# Editing a nanobody against XisI

An arginine on a helix of XisI, a protein from Cyanobacteriota, meets both the framework and the loops of the starting nanobody. The site extends from there to a second helical stretch with hydrophobic and acidic side chains.

Target sequence: MDSLDNYYEVIKSILVEYAKLPYAHGKLERKLVIGEDRRNYVLLTVGELKGKRVHSCIVHLEVVGDKIWIHEDGLEDGITDDLLRAGIPQNKIVLGFYLPHIRRYTEFAVN

Starting nanobody: QVQLQESGGGLVQAGGSLRLSCAASGNVSLIRLIGWYRQAPGKEREFVAAIFRSGVTNYADSVKGRFTISRDNAKNTVYLQMNSLKPEDTAVYYCASGFFDYWGQGTQVTVSS

In silico complex, binder last:
Amino acid sequence: MDSLDNYYEVIKSILVEYAKLPYAHGKLERKLVIGEDRRNYVLLTVGELKGKRVHSCIVHLEVVGDKIWIHEDGLEDGITDDLLRAGIPQNKIVLGFYLPHIRRYTEFAVN
Amino acid sequence: QVQLQESGGGLVQAGGSLRLSCAASGNVSLIRLIGWYRQAPGKEREFVAAIFRSGVTNYADSVKGRFTISRDNAKNTVYLQMNSLKPEDTAVYYCASGFFDYWGQGTQVTVSS
């Protein structure tokens, strides 16, 4: 299994578990969207709360080369520990929500 | 709360096999991922293998083809079958859950040459 297939199985398994979590209020649900090329993974919140439409991105991960870029991470505890615990090496994770010059002060890959 | 208990460690000669068990108790519905991690003396803890609730597995490159992780949901137990053991596999092996950071106490595996 090459790295893309392995990343697909791990990322999907993590995000499916988040998608199953219930919401306490409103008519909200989570939607997991996976690109056909298995490189983009988006977890959305969609629905209605207090009569207002909700459509927002919770998590956006993208596989670029042999690394997993985190473009958006709105989870309370973040997604990085889930990735590490599932066996994704620290040097294969990029915090894409930081500008490039900030990333070198993290423990993750810069690019 | 979840409790994890490892068992099955021991002393084995190179080329031998061991099977580790990680028994889960408590609120087991919180367990979505169980992983095995190991720490050799003077080294940092490293990932060995993981299994998701779905049955999806992942392995460190150093153990692929030699170790197999599996799950028995009726017993709430995850197993690590370790074959073709090498002296470099010597470590304390821990099981841990993902998502909620529960850890076991560890079990010693020693592989003699």

All structures and outcomes here come from prediction, and none from measurement. Numbering is sequential along each chain, without an antibody scheme.

The arginine is target R85, contacted by nanobody L33, Y37, S97, D101 and W103. Edited positions always belong to the nanobody, and the residues they contact to the target. Each design is compared with the working design, the best so far.

## Design 1: L to I at position 33, F to Q at 52, G to D at 98

L33 in CDR1 rests against target R85 and A86, F52 in CDR2 covers V10, S13, I14 and A86, and G98 in CDR3 grazes R85. The design ranks far worse, and no binding mode is reliably predicted. Polar glutamine may cover the largely hydrophobic patch poorly, though any of the edits could be responsible.

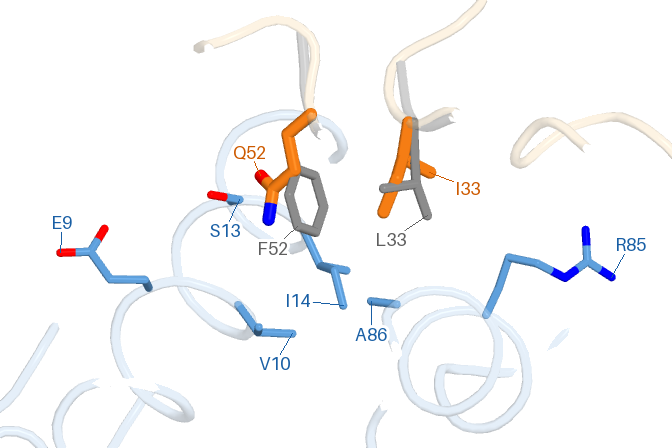
F to Q at position 52 and L to I at 33, overlaid on the earlier pose near target V10, I14 and R85, with old side chains gray, new ones orange and target residues blue. The close-ups each come from a single predicted structure, whose polar contacts are dashed; the description keeps to bonds found in a majority of the models.

## Design 2: R to I at position 32, F to W at 52, S to K at 97

R32 forms a salt bridge with target E17, F52 covers the patch around V10, and the backbone of S97 hydrogen-bonds to R85. Computed binding drops sharply, leaving the placement uncertain. Isoleucine cannot pair with E17, tryptophan may be too bulky, and lysine could repel R85.

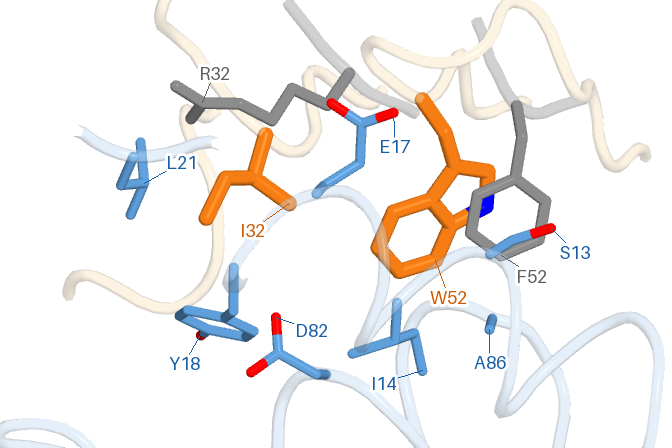
F to W at position 52 and R to I at 32, with target I14, E17 and A86.

## Design 3: L to F at position 33, G to S at 98, D to T at 101

L33 and G98 border target R85, with which D101 forms a salt bridge. These edits are expected to hurt. No dependable pose emerges, so the cause is unclear, although the loop may need glycine's flexibility at 98.

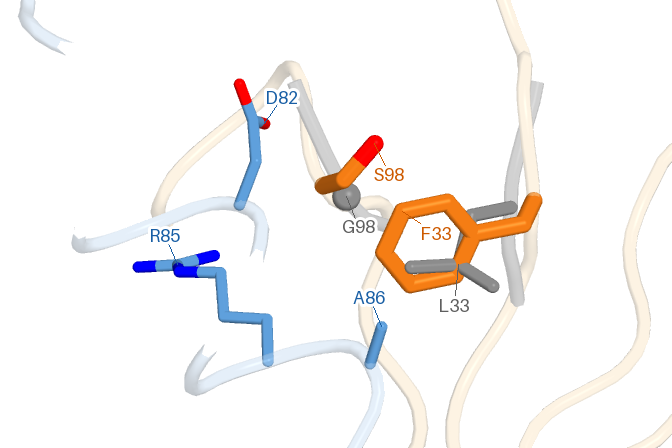
L to F at position 33 and G to S at 98, beside target D82, R85 and A86.

## Design 4: R to K at position 32, F to N at 99

R32 pairs with target E17, while F99 lies across I14, E17, Y18 and D82. This is expected to be a much weaker binder, and its position is unresolved. Removing the ring may leave I14 and Y18 without a partner.

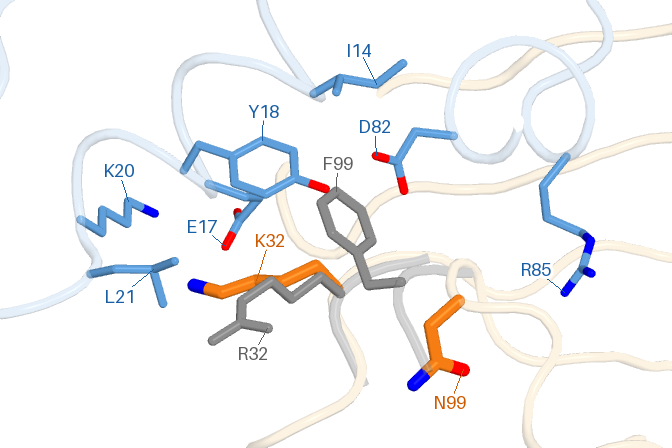
F to N at position 99 and R to K at 32, overlaid on the earlier pose near target I14, E17 and Y18.

## Design 5: R to N at position 53, V to A at 56

In CDR2, R53 makes a salt bridge with target E17 and V56 leans on E9. The modelled interface deteriorates and cannot be located with confidence. Both replacements are shorter and one removes a charge, probably loosening the hold on this helix.

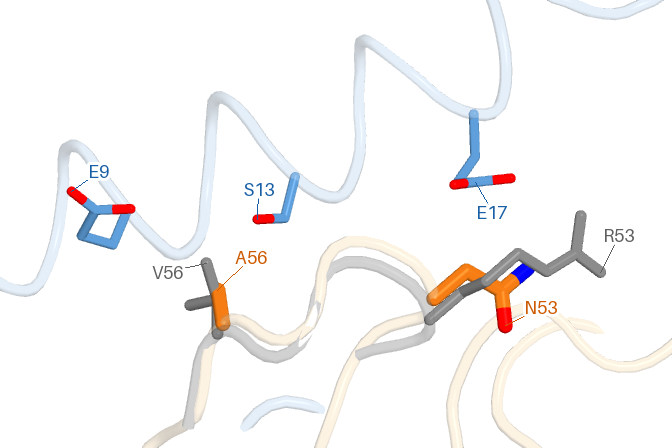
V to A at position 56 and R to N at 53, with target E9, S13 and E17.

## Design 6: R to K at position 32, L to F at 33, V to Y at 56

R32 pairs with target E17, L33 meets R85 and A86, and V56 touches E9. Computed binding rises greatly, and this becomes the working design.

K32 lies against E17 and Y18 without the salt bridge, and F33 keeps leucine's partners. Y56 retains E9, reaches M1 and hydrogen-bonds to N6. Nanobody S54 gains a hydrogen bond to target S13, while S97 loses its bond to R85. Tyrosine's longer reach is a plausible contributor, since the other edits also appear in designs that rank worse, but it is not tested alone.

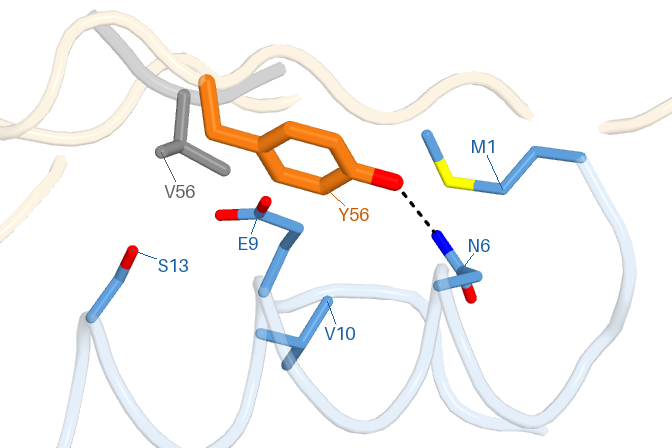
V to Y at position 56, with target M1, N6 and E9.

## Design 7: F to N at position 99, D to G at 101

F99 now rests on target Y18, and D101 keeps its salt bridge with R85. The design ranks better, and both edits are carried forward.

N99 only brushes D82 and R85, and G101 only R85. However, nanobody F33 extends to target I14 and D82, and W103 settles against R85. F33 may be taking over surface that F99 originally covered, which could explain why N99 fares differently alongside L33 in design 4.

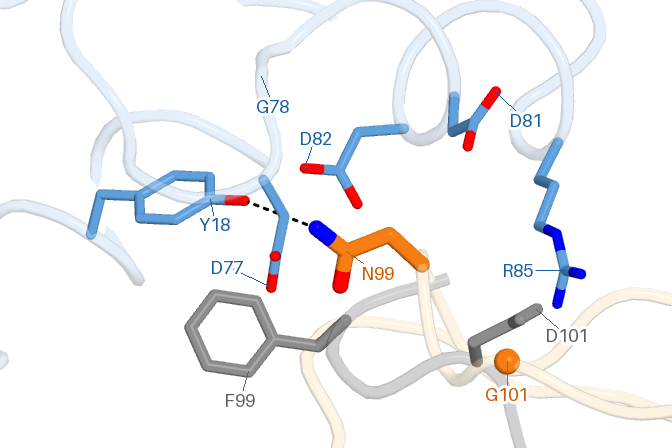
F to N at position 99 and D to G at 101, with the old binder overlaid on the new pose near target Y18, D82 and R85.

## Design 8: F to H at position 52, N to H at 99

F52 contacts target V10, S13 and A86, and N99 sits loosely by D82 and R85. The edits are expected to hurt badly. The nanobody adopts another pose, with H52 against target D73 and F97 and H99 skimming that same phenylalanine. Histidine may be too polar for the original patch.

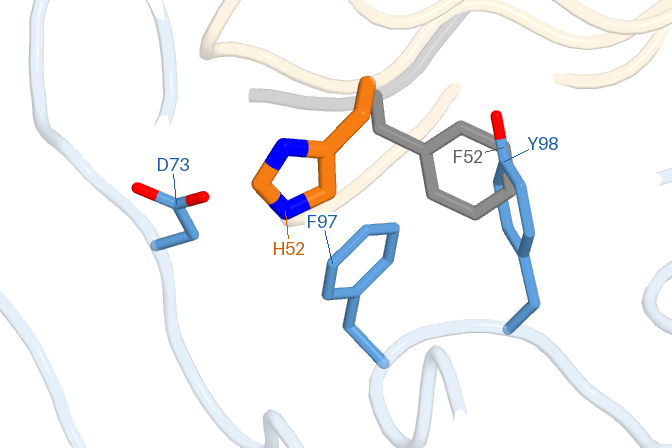
F to H at position 52, with the old binder overlaid on the new pose near target D73, F97 and Y98.

## Design 9: F to V at position 33, S to Q at 97

F33 spans target I14, D82, R85 and A86, whereas S97 has only slight contact with R85. The design ranks far worse and lacks a trustworthy pose. Valine is probably too short to bridge the helices, and glutamine may crowd R85.

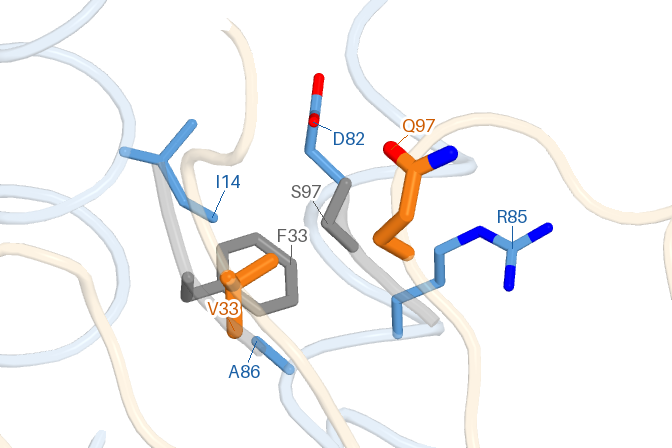
F to V at position 33 and S to Q at 97, with target I14, D82 and R85.

## Design 10: S to V at position 54, F to P at 100

S54 hydrogen-bonds to target S13, and the backbone of F100 to R85. The modelled interface improves, making this the working design.

V54 sits against S13, while P100 just reaches D77. Nanobody N99 now contacts target D77 and hydrogen-bonds to R85 and the backbone of G78. Proline may hold CDR3 in a shape that presents the asparagine, although valine's share cannot be separated.

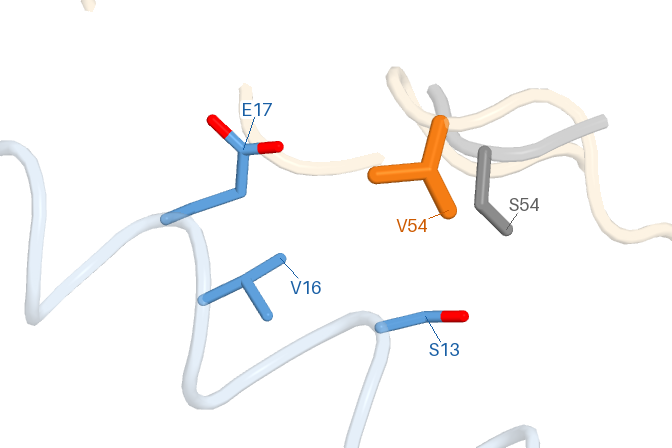
S to V at position 54, with target S13, V16 and E17.

## Design 11: A to E at position 50, P to H at 100

A50 lightly touches target R85, as P100 does D77. Computed binding falls steeply, and the pose becomes uncertain. Such light contacts explain little, but glutamate may not fit and histidine may relax the loop.

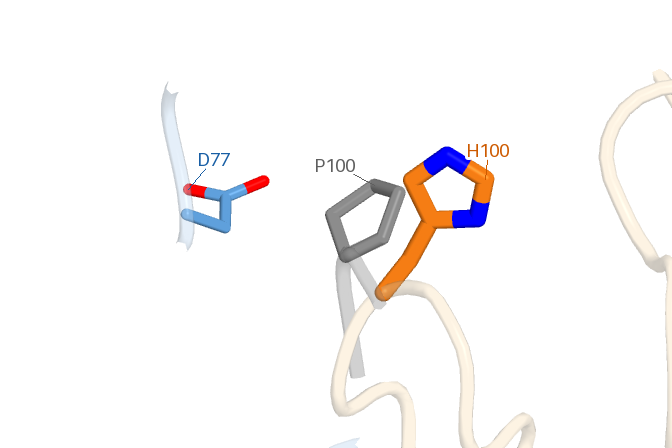
P to H at position 100, overlaid on the earlier pose beside target D77.

## Design 12: K to R at position 32, Y to V at 56, N to F at 99

K32 contacts target E17 and hydrogen-bonds to Y18. Y56 engages N6 and E9, and N99 bonds with G78, D82 and R85. Restoring these starting residues is expected to give a much weaker binder.

R32 regains the E17 salt bridge, V56 hardly reaches E9 and S13, and F99 turns to E17, Y18 and L21. Nanobody F33 and V54 lose their contacts with I14 and S13, respectively. The recovered contacts apparently cannot offset these losses and the missing hydrogen bonds.

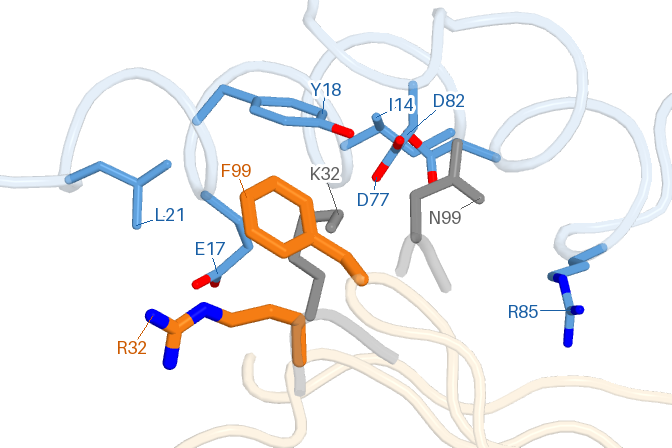
N to F at position 99 and K to R at 32, with target E17, Y18, L21 and D82.

## Design 13: Y to E at position 56, N to G at 99

Y56 hydrogen-bonds to target N6 beside E9, and N99 ties CDR3 to the region from D77 to R85. The modelled interface deteriorates severely, with no clear placement. Glutamate may repel E9, and glycine has no amide side chain for hydrogen bonding.

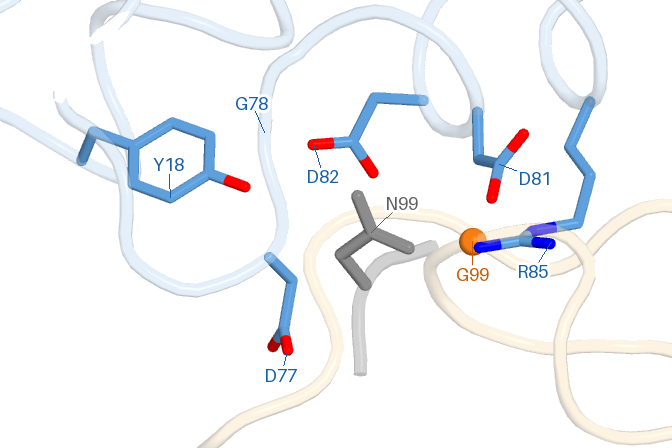
N to G at position 99, overlaid on the earlier pose near target D77, G78, D82 and R85.

## Design 14: F to Y at position 52, Y to R at 56

F52 covers target V10, S13, I14 and A86, and Y56 meets N6 and E9. The design ranks far worse, and its orientation is in doubt. A hydroxyl at 52 may be costly to bury, while arginine, despite complementing E9, may not replace the ring's flat surface.

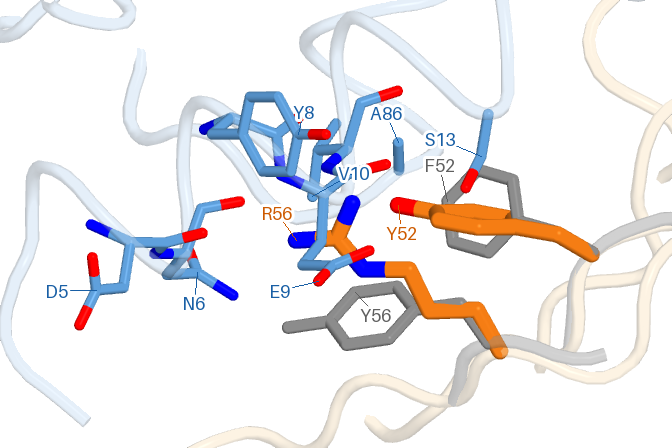
F to Y at position 52 and Y to R at 56, overlaid on the earlier pose near target N6, E9 and V10.

## Design 15: N to H at position 58, G to A at 98, P to M at 100

N58 hydrogen-bonds to target N6 and the backbone of A86. G98 skirts D82 and R85, and P100 skirts D77. Computed binding goes far down, without a credible pose. Histidine may miss asparagine's bonding geometry, or the other edits may reshape CDR3.

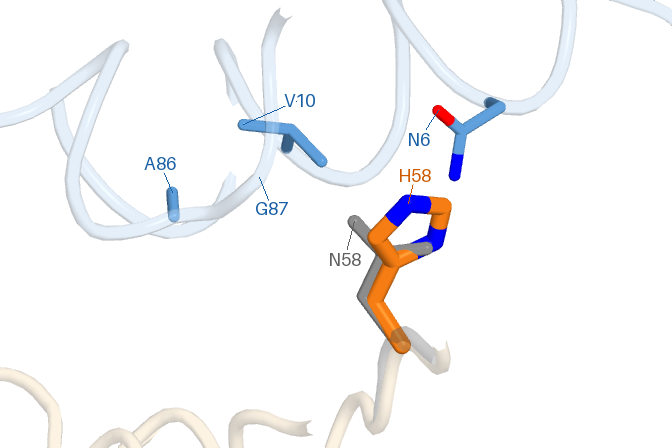
N to H at position 58, overlaid on the earlier pose near target N6 and A86.

## Design 16: F to D at position 33, G to E at 98

F33 bridges target I14 and the helix carrying D82, R85 and A86, with G98 close by. The edits are expected to hurt greatly, and no pose is well supported. Both acids would lie near D82, where repulsion and lost hydrophobic contact could outweigh attraction to R85.

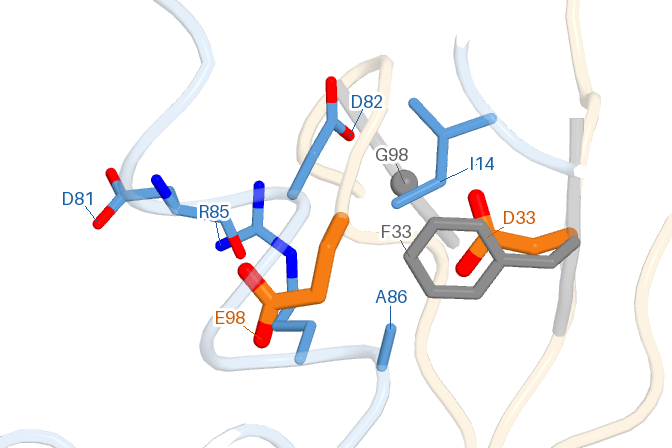
F to D at position 33 and G to E at 98, overlaid on the earlier pose near target I14, D82 and R85.

## The final design

Design 10 is the best overall. It carries K32, F33, V54, Y56, N99, P100 and G101, ranks far better than the start, and has a confidently predicted interface.

Final sequence: QVQLQESGGGLVQAGGSLRLSCAASGNVSLIKFIGWYRQAPGKEREFVAAIFRVGYTNYADSVKGRFTISRDNAKNTVYLQMNSLKPEDTAVYYCASGNPGYWGQGTQVTVSS

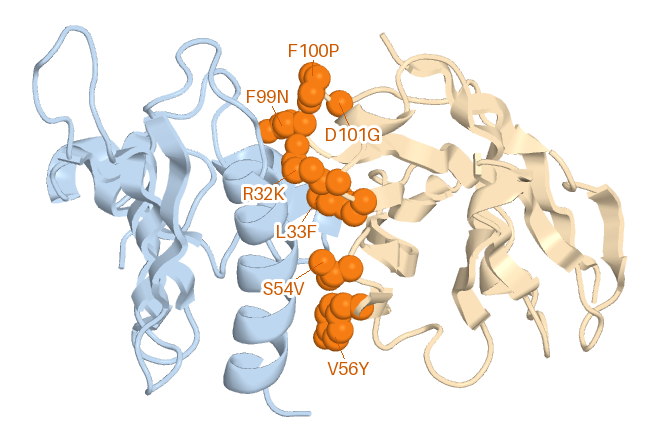
The final complex, with the target pale blue, the binder pale orange and side chains differing from the start as orange spheres.

## What the predictions favor against XisI

The predictions favor phenylalanines at nanobody positions 33 and 52, covering target I14 and A86. Around target R85, they favor framework Y37 and W103, the backbone of S97, and hydrogen bonds from N99, with P100 and G101 following. Framework F47 covers target A86 and G87.

Along the other helix, the favored design places K32 and R53 by target E17, V54 against S13, and Y56 and N58 as hydrogen-bond partners for N6. The starting salt bridges from positions 32 and 101 appear dispensable.

The predictions disfavor small or acidic residues at 33 and 56, and every tested replacement of F52 or G98. Because edits always come in groups, these preferences are inferences, and context matters: K32, F33 and N99 each appear in both better- and worse-ranked designs.